# Nanobody swaps against an Anaeromyxobacter response regulator receiver protein

The target is a response regulator receiver protein from Anaeromyxobacter.

Target sequence: MPLLVSVRDLVFRSKIHAAAERLGVTVRFAPRGARLSDAARELGQGTVIADLSEPGVLDEVRAARQAGLPVRVIGFLGHVEVELAGAARAAGVDEVISRGQFVQRLDGLLTEHAG

Starting nanobody, numbered sequentially rather than by an antibody scheme: EVQLLESGGGEVQPGGSLRLSCAASGFTVSSMEMSWYRQAPGKQREWVSTIDFQGFIFYAESVKGRFTISRDNAKNTLYLQMSSLRAEDTAVYYCAAADEFSDDSSSGDEFGYDYWGQGTLVTVKP

Backbone model:
């Protein structure tokens, strides 16, 4: 199943890329200019990892859901609040985790979803 | 010094085809995220297509099926093959590049790209 990473932070993208290389898995990175929904449409099906702190990202998740794209969305937050996590789930994010949990689970997420 | 130079723009009839080129110097086109953007008069600059360092390709919905992005590593050049052109494709087309995985991410503009060409004009006749 393909994995799309929609993260604009270049240092974080580099860490994800390094982990993917070490694990021997392929990860696609959403282009800086692409909306999450456009990049997910190109993916077709699979998993999207999203940085929920980015402006407009929940609107893009809603758009992907309205388009019926068969993707699982795992989102992470730099600061977890009940209200923001609730909004993410309402928008259609399948799993919401903290940035710390994401970093800790990165290898597992890559092997589970990019393999 | 990094430079991007677009060429291949011009006038074309509706339904016609045109190939844009973006010659790169100062870096290897396969080492960066390379994108095409366009800007119609009075409009905001709009993303068109990307080919990333791994060779994955992405298109805006408005051009999918009509435009093809590619690169030629031997010529260090990015291409945009445009077909089935429409009046709404009239714009100045820009090539852009960014280091996907720089440790220093303090650079880049509002689109996240470090380098831009000067643009090439594509006019699709009414």
């Amino acid at each position: 199943m393909p994995l799309l990473v929609s993260v604009r932070d270049l240092v974080f993208r580099s860490k994800i890329h390094a982990a993917a290389e070490r694990l021997g898995v392929t990860v696609r990175f959403a282009p800086r200019g692409a909306r999450l929904s456009d990049a997910a449409r190109e993916l077709g099906q699979g998993t999207v990892i999203a940085d929920l702190s980015e402006p407009g990202v929940l609107d893009e998740v809603r758009a992907a859901r309205q388009a019926g794209l068969p993707v699982r969305v795992i989102g992470f937050l730099g600061h977890v609040e009940v209200e923001l996590a609730g909004a993410a789930r309402a928008a259609g994010v399948d799993e919401v985790i903290s940035r710390g949990q994401f970093v800790q689970r990165l290898d597992g997420l890559l092997t589970e979803h990019a393999g | 010094e990094v430079q991007l130079l677009e060429s291949g723009g011009g006038e074309v009839q509706p339904g016609g085809s045109l190939r844009l080129s973006c010659a790169a110097s100062g870096f290897t086109v396969s080492s960066m995220e390379m994108s095409w953007y366009r800007q119609a008069p009075g409009k905001q600059r709009e993303w068109v297509s990307t080919i990333d360092f791994q060779g994955f390709i992405f298109y805006a919905e408005s051009v999918k099926g009509r435009f093809t992005i590619s690169r030629d590593n031997a010529k260090n050049t990015l291409y945009l093959q445009m077909s089935s052109l429409r009046a709404e494709d009239t714009a100045v087309y820009y090539c852009a590049a960014a280091d996907e995985f720089s440790d220093d991410s303090s650079s880049g503009d509002e689109f996240g790209y470090d380098y831009w060409g000067q643009g090439t004009l594509v006019t699709v006749k009414p």

All structures and outcomes here are computed predictions, not measurements.

## Round 1: E100L and D104P

In the binder's CDR3, Glu100 forms salt bridges with target Arg13 and Arg32, while Asp104 has no lasting contact. With both swaps, computed binding goes up sharply, and this design becomes the incumbent.

Leu100 rests against target His17 and Phe29, its backbone hydrogen-bonding to both arginines, and Pro104 meets Arg32. Binder Ser102 gains hydrogen bonds to Arg32, while binder Glu33 loses its salt bridges. Nonpolar packing and a stiffer loop may outweigh the lost charge pairs, though neither swap can be credited alone.

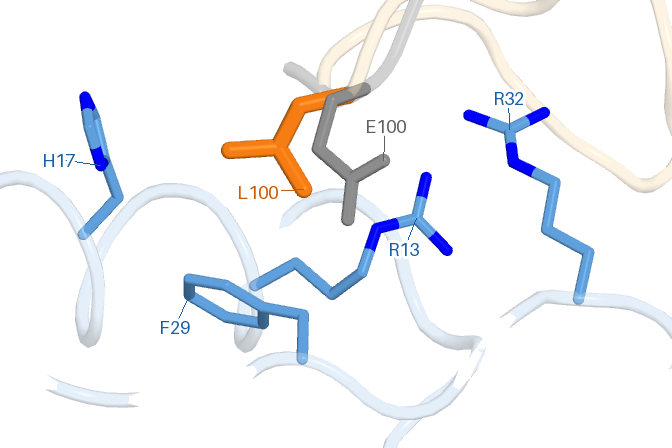
E100L, with the old side chain in gray, the new one in orange, and target Arg13, His17, Phe29 and Arg32 in blue. In every panel, a dashed line is a polar contact in that particular model; only those that persist from model to model count as bonds in the text.

## Round 2: D52W and L100R

Asp52 in CDR2 only grazes target Phe29, and Leu100 covers target His17 and Phe29. The pair ranks far lower than the incumbent.

The variant has no reliable pose, so its contacts cannot be read. Arginine may be repelled by the nearby target arginines, or tryptophan may not fit.

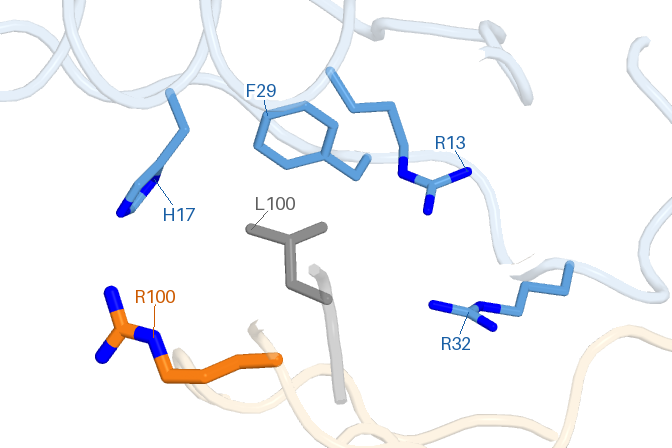
L100R, with the variant overlaid on the earlier pose, beside target Arg13, His17, Phe29 and Arg32.

## Round 3: V29I and F58Y

Val29 in CDR1 makes no consistent contact, whereas Phe58 in CDR2 lies against target Leu4, Pro31, Ala39 and Glu42. The combination is predicted to be beneficial, and both swaps carry forward.

Tyr58 keeps the same partners, and Ile29 stays off the target. A hydroxyl may suit the polar edge of this patch, but the contacts do not explain the gain or assign it to either swap.

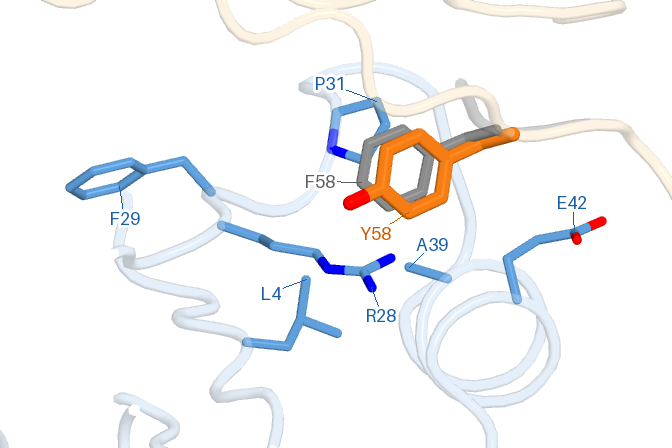
F58Y among target Leu4, Arg28, Phe29, Pro31, Ala39 and Glu42.

## Round 4: E33V

Glu33 in CDR1 sits against target Pro31 and hydrogen-bonds to the backbone of Arg32. Computed binding goes down steeply.

The nanobody docks differently, with Val33 against target Val11. Valine's side chain cannot hydrogen-bond, which suggests that the glutamate helps anchor the incumbent's orientation.

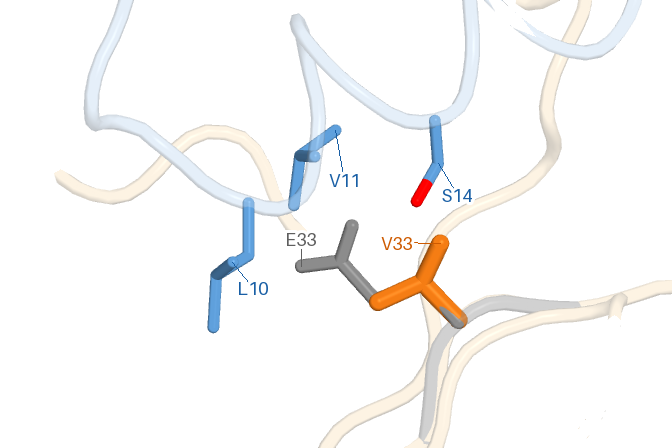
E33V, with the old binder overlaid on the new pose, near target Leu10, Val11 and Ser14.

## Round 5: Y113E

Tyr113 in CDR3 leans on target Arg32. The variant is superior by the score and becomes the incumbent.

Glu113 hardly reaches Arg32, while binder framework residue Tyr37 gains packing against target Gly33. No salt bridge appears at the swapped position, so the benefit may come from longer-range attraction to this arginine-rich surface or from a small adjustment in fit.

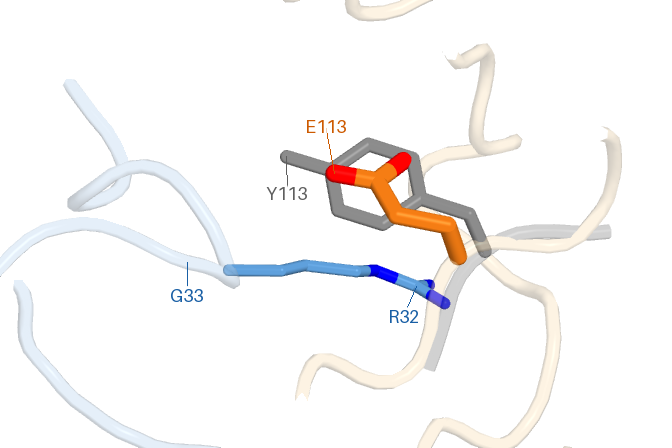
Y113E beside target Arg32 and Gly33.

## Round 6: F56E

Phe56 in CDR2 lies across target Thr26 and Arg28. The swap is predicted to be strongly deleterious.

Glu56 still contacts Arg28 and adds a salt bridge to it, but leaves Thr26. Binder Gln54 also loses its hydrogen bond to target Val27. A charge pair probably cannot replace the ring's broad coverage here.

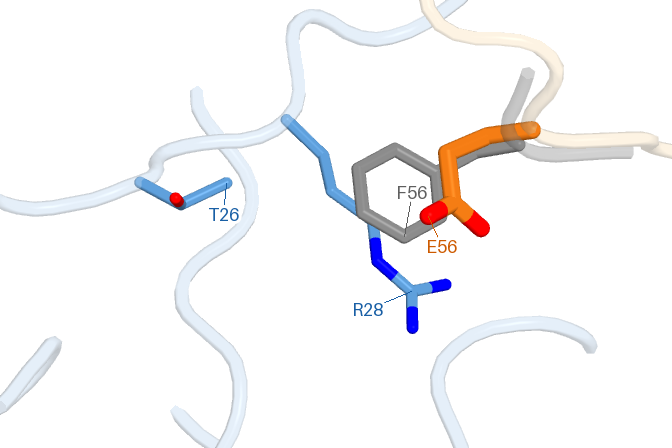
F56E with target Thr26 and Arg28.

## Round 7: L100Q and E113Y

Leu100 nestles among target Arg13, His17 and Phe29. Glu113, here returned to tyrosine, only brushes target Arg32. This design ranks far lower.

Tyr113 regains its Arg32 packing, but Gln100 makes only glancing contacts. The reversion undoes a favorable swap, and polar glutamine probably adds to the loss by giving up leucine's packing.

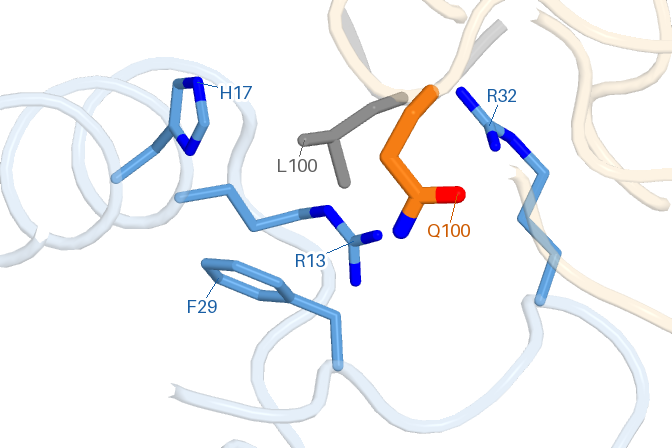
L100Q near target Arg13, His17, Phe29 and Arg32.

## Round 8: F56W and D103L

Phe56 covers target Thr26 and Arg28, and Asp103 in CDR3 touches target Leu10. Together the swaps are predicted to be harmful.

Trp56 keeps only Arg28, while Leu103 stays on Leu10. Binder Ser102 loses its side-chain hydrogen bond, and Pro104 comes away from target Arg8 and Arg32. Either a poorly fitting larger ring or a disturbed CDR3 could be responsible.

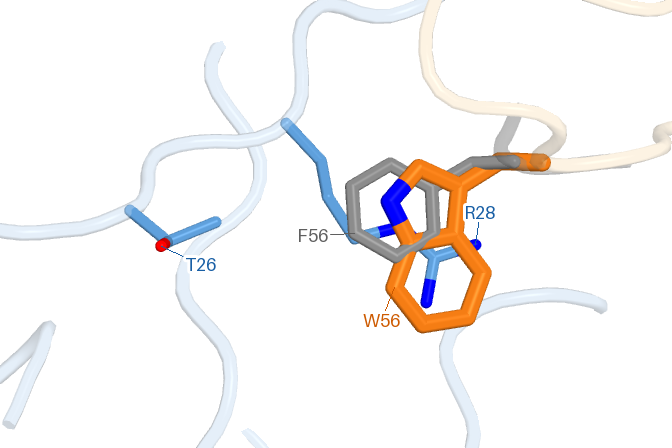
F56W beside target Thr26 and Arg28.

## Round 9: F56Q

Glutamine replaces the binder ring that spans target Thr26 and Arg28. Computed binding goes down by a large margin.

Gln56 touches Arg28 and hydrogen-bonds to it, but the Thr26 contact disappears, as it does with glutamate and tryptophan. Phenylalanine's advantage seems to lie in covering both residues.

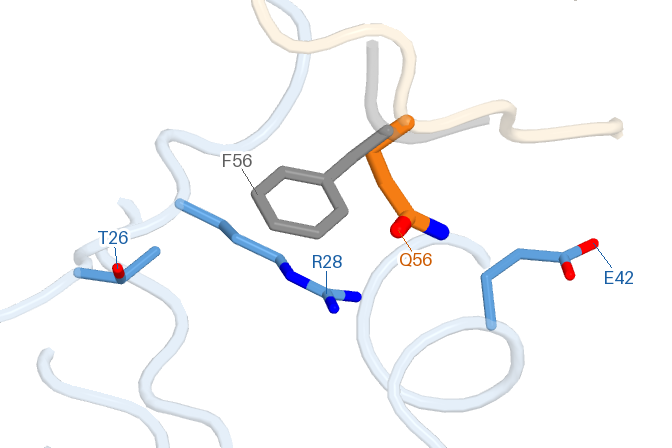
F56Q with target Thr26, Arg28 and Glu42.

## Round 10: Q54D

Gln54 in CDR2 hydrogen-bonds to the backbone of target Val27. The variant is inferior by the score.

Asp54 finds no stable partner. Aspartate is shorter and lacks the amide's hydrogen-bond donor, either of which could explain the lost bond.

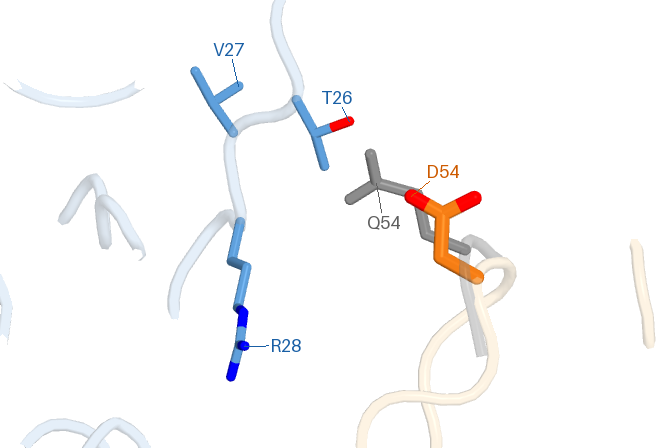
Q54D near target Thr26, Val27 and Arg28.

## Round 11: F56E and Y58H

Phe56 contacts target Thr26 and Arg28, while Tyr58 covers target Leu4, Pro31, Ala39 and Glu42. The pair is predicted to be very harmful.

No dependable pose emerges. F56E ranks far lower even alone, so histidine's own effect remains unknown.

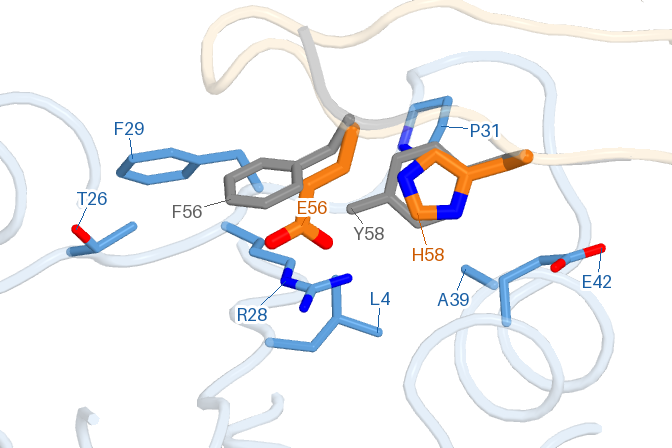
Y58H and F56E, with the variant overlaid on the earlier pose, near target Leu4, Thr26, Arg28, Pro31, Ala39 and Glu42.

## Round 12: S102Q

Ser102 in CDR3 hydrogen-bonds to target Arg32 through both its backbone and its hydroxyl. Computed binding goes down.

Gln102 keeps only the backbone bond, and binder Phe101 and Pro104 lose contact with target Ser14 and Arg8, respectively. Serine's short reach probably places its hydroxyl well without crowding the loop.

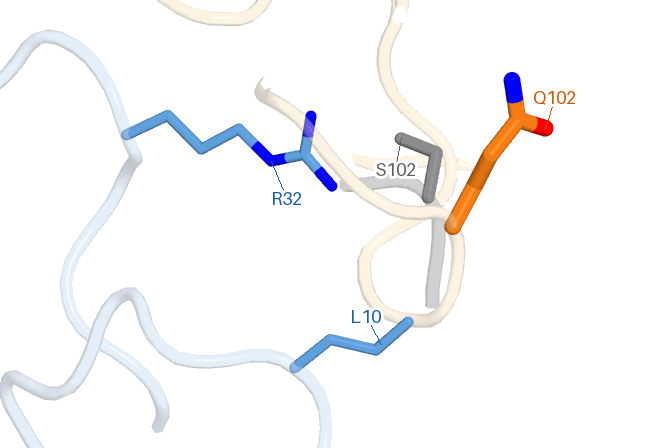
S102Q beside target Leu10 and Arg32.

## Round 13: A98Q and S102F

Both CDR3 residues engage target Arg32, Ala98 by packing and Ser102 by hydrogen bonding. The result is far inferior by the score.

Gln98 still meets Arg32, but Phe102 loses serine's bonds and merely skims target Leu10. Binder Glu33 and Asp99 also lose their hydrogen bonds to Arg32, suggesting that the added bulk disrupts the network around it.

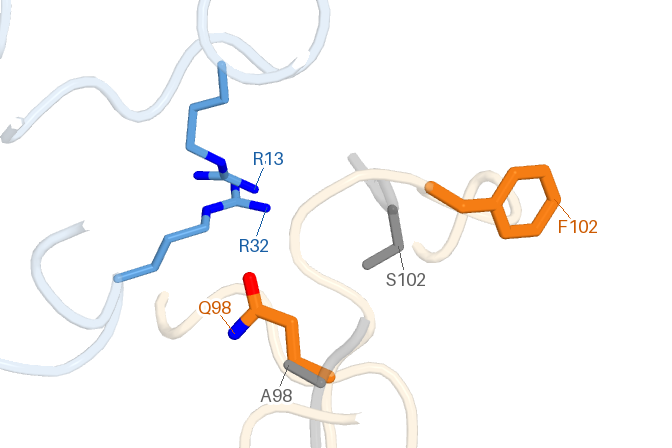
S102F and A98Q with target Arg13 and Arg32.

## Round 14: A98D and S102M

The same binder alanine and serine, both in contact with target Arg32, now become aspartate and methionine. The design ranks lower than the incumbent.

Asp98 gains a salt bridge to Arg32, but Met102 has only fleeting contacts, and binder Asp99 loses its backbone bond to that arginine. The charge pair apparently does not make up for the missing hydrogen bonds, although A98D is not tested alone.

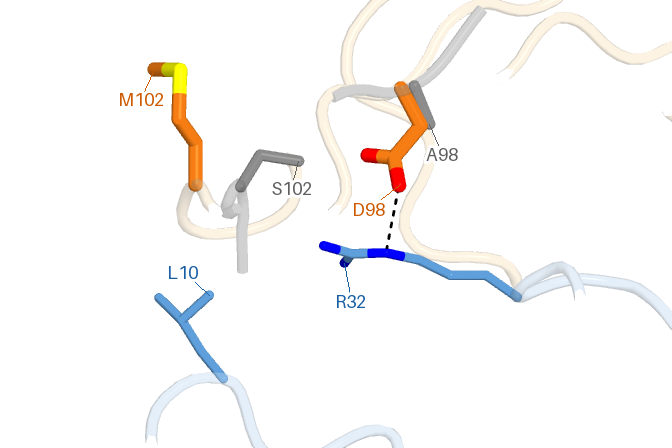
S102M and A98D near target Leu10 and Arg32.

## Round 15: Q54Y

Tyrosine replaces the CDR2 glutamine that bonds to the backbone of target Val27. The swap is predicted to be deleterious.

Tyr54 only grazes target His17, Glu21 and Val27. As with aspartate, the likely cost is a lost hydrogen bond with little in return.

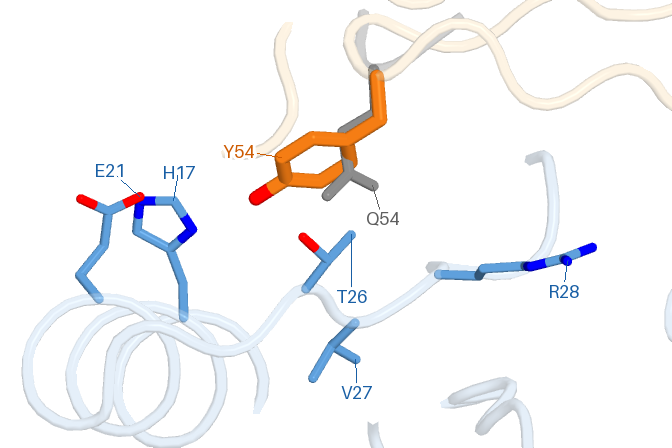
Q54Y among target His17, Glu21, Thr26, Val27 and Arg28.

## The final design and what the predictions favor

The best design is the incumbent from round 5, carrying V29I, F58Y, E100L, D104P and Y113E. It ranks far higher than the starting nanobody.

Final sequence: EVQLLESGGGEVQPGGSLRLSCAASGFTISSMEMSWYRQAPGKQREWVSTIDFQGFIYYAESVKGRFTISRDNAKNTLYLQMSSLRAEDTAVYYCAAADLFSDPSSSGDEFGEDYWGQGTLVTVKP

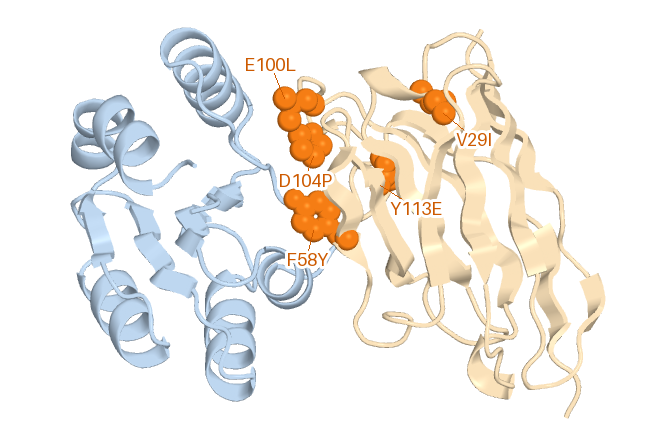
The final complex, with the target in pale blue, the binder in pale orange and the changed side chains as orange spheres.

The predictions favor a binder that surrounds target Arg32 with hydrogen bonds and compact side chains. Binder Glu33, Ser102 and the backbones of Asp99 and Gly112 supply the bonds, while Ala98 and Pro104 supply packing. Glutamate is preferred over tyrosine at binder position 113, and designs with leucine at 100, against target Arg13, His17 and Phe29, fare best.

In CDR2, they favor glutamine at 54 to reach the target's Val27 backbone, phenylalanine at 56 to span Thr26 and Arg28, and an aromatic ring at 58 over the Leu4 and Pro31 patch. Binder framework residues Glu61 and Lys64 add salt bridges to target Arg41 and Glu42, though no swap tests them.

The predictions argue against bulky residues at binder position 102, polar replacements at 56 and probably 100, and removing the hydrogen-bonding groups at 33 or 54. Despite the target's many arginines, a new salt bridge is not favored when it comes at the cost of existing packing or hydrogen bonds.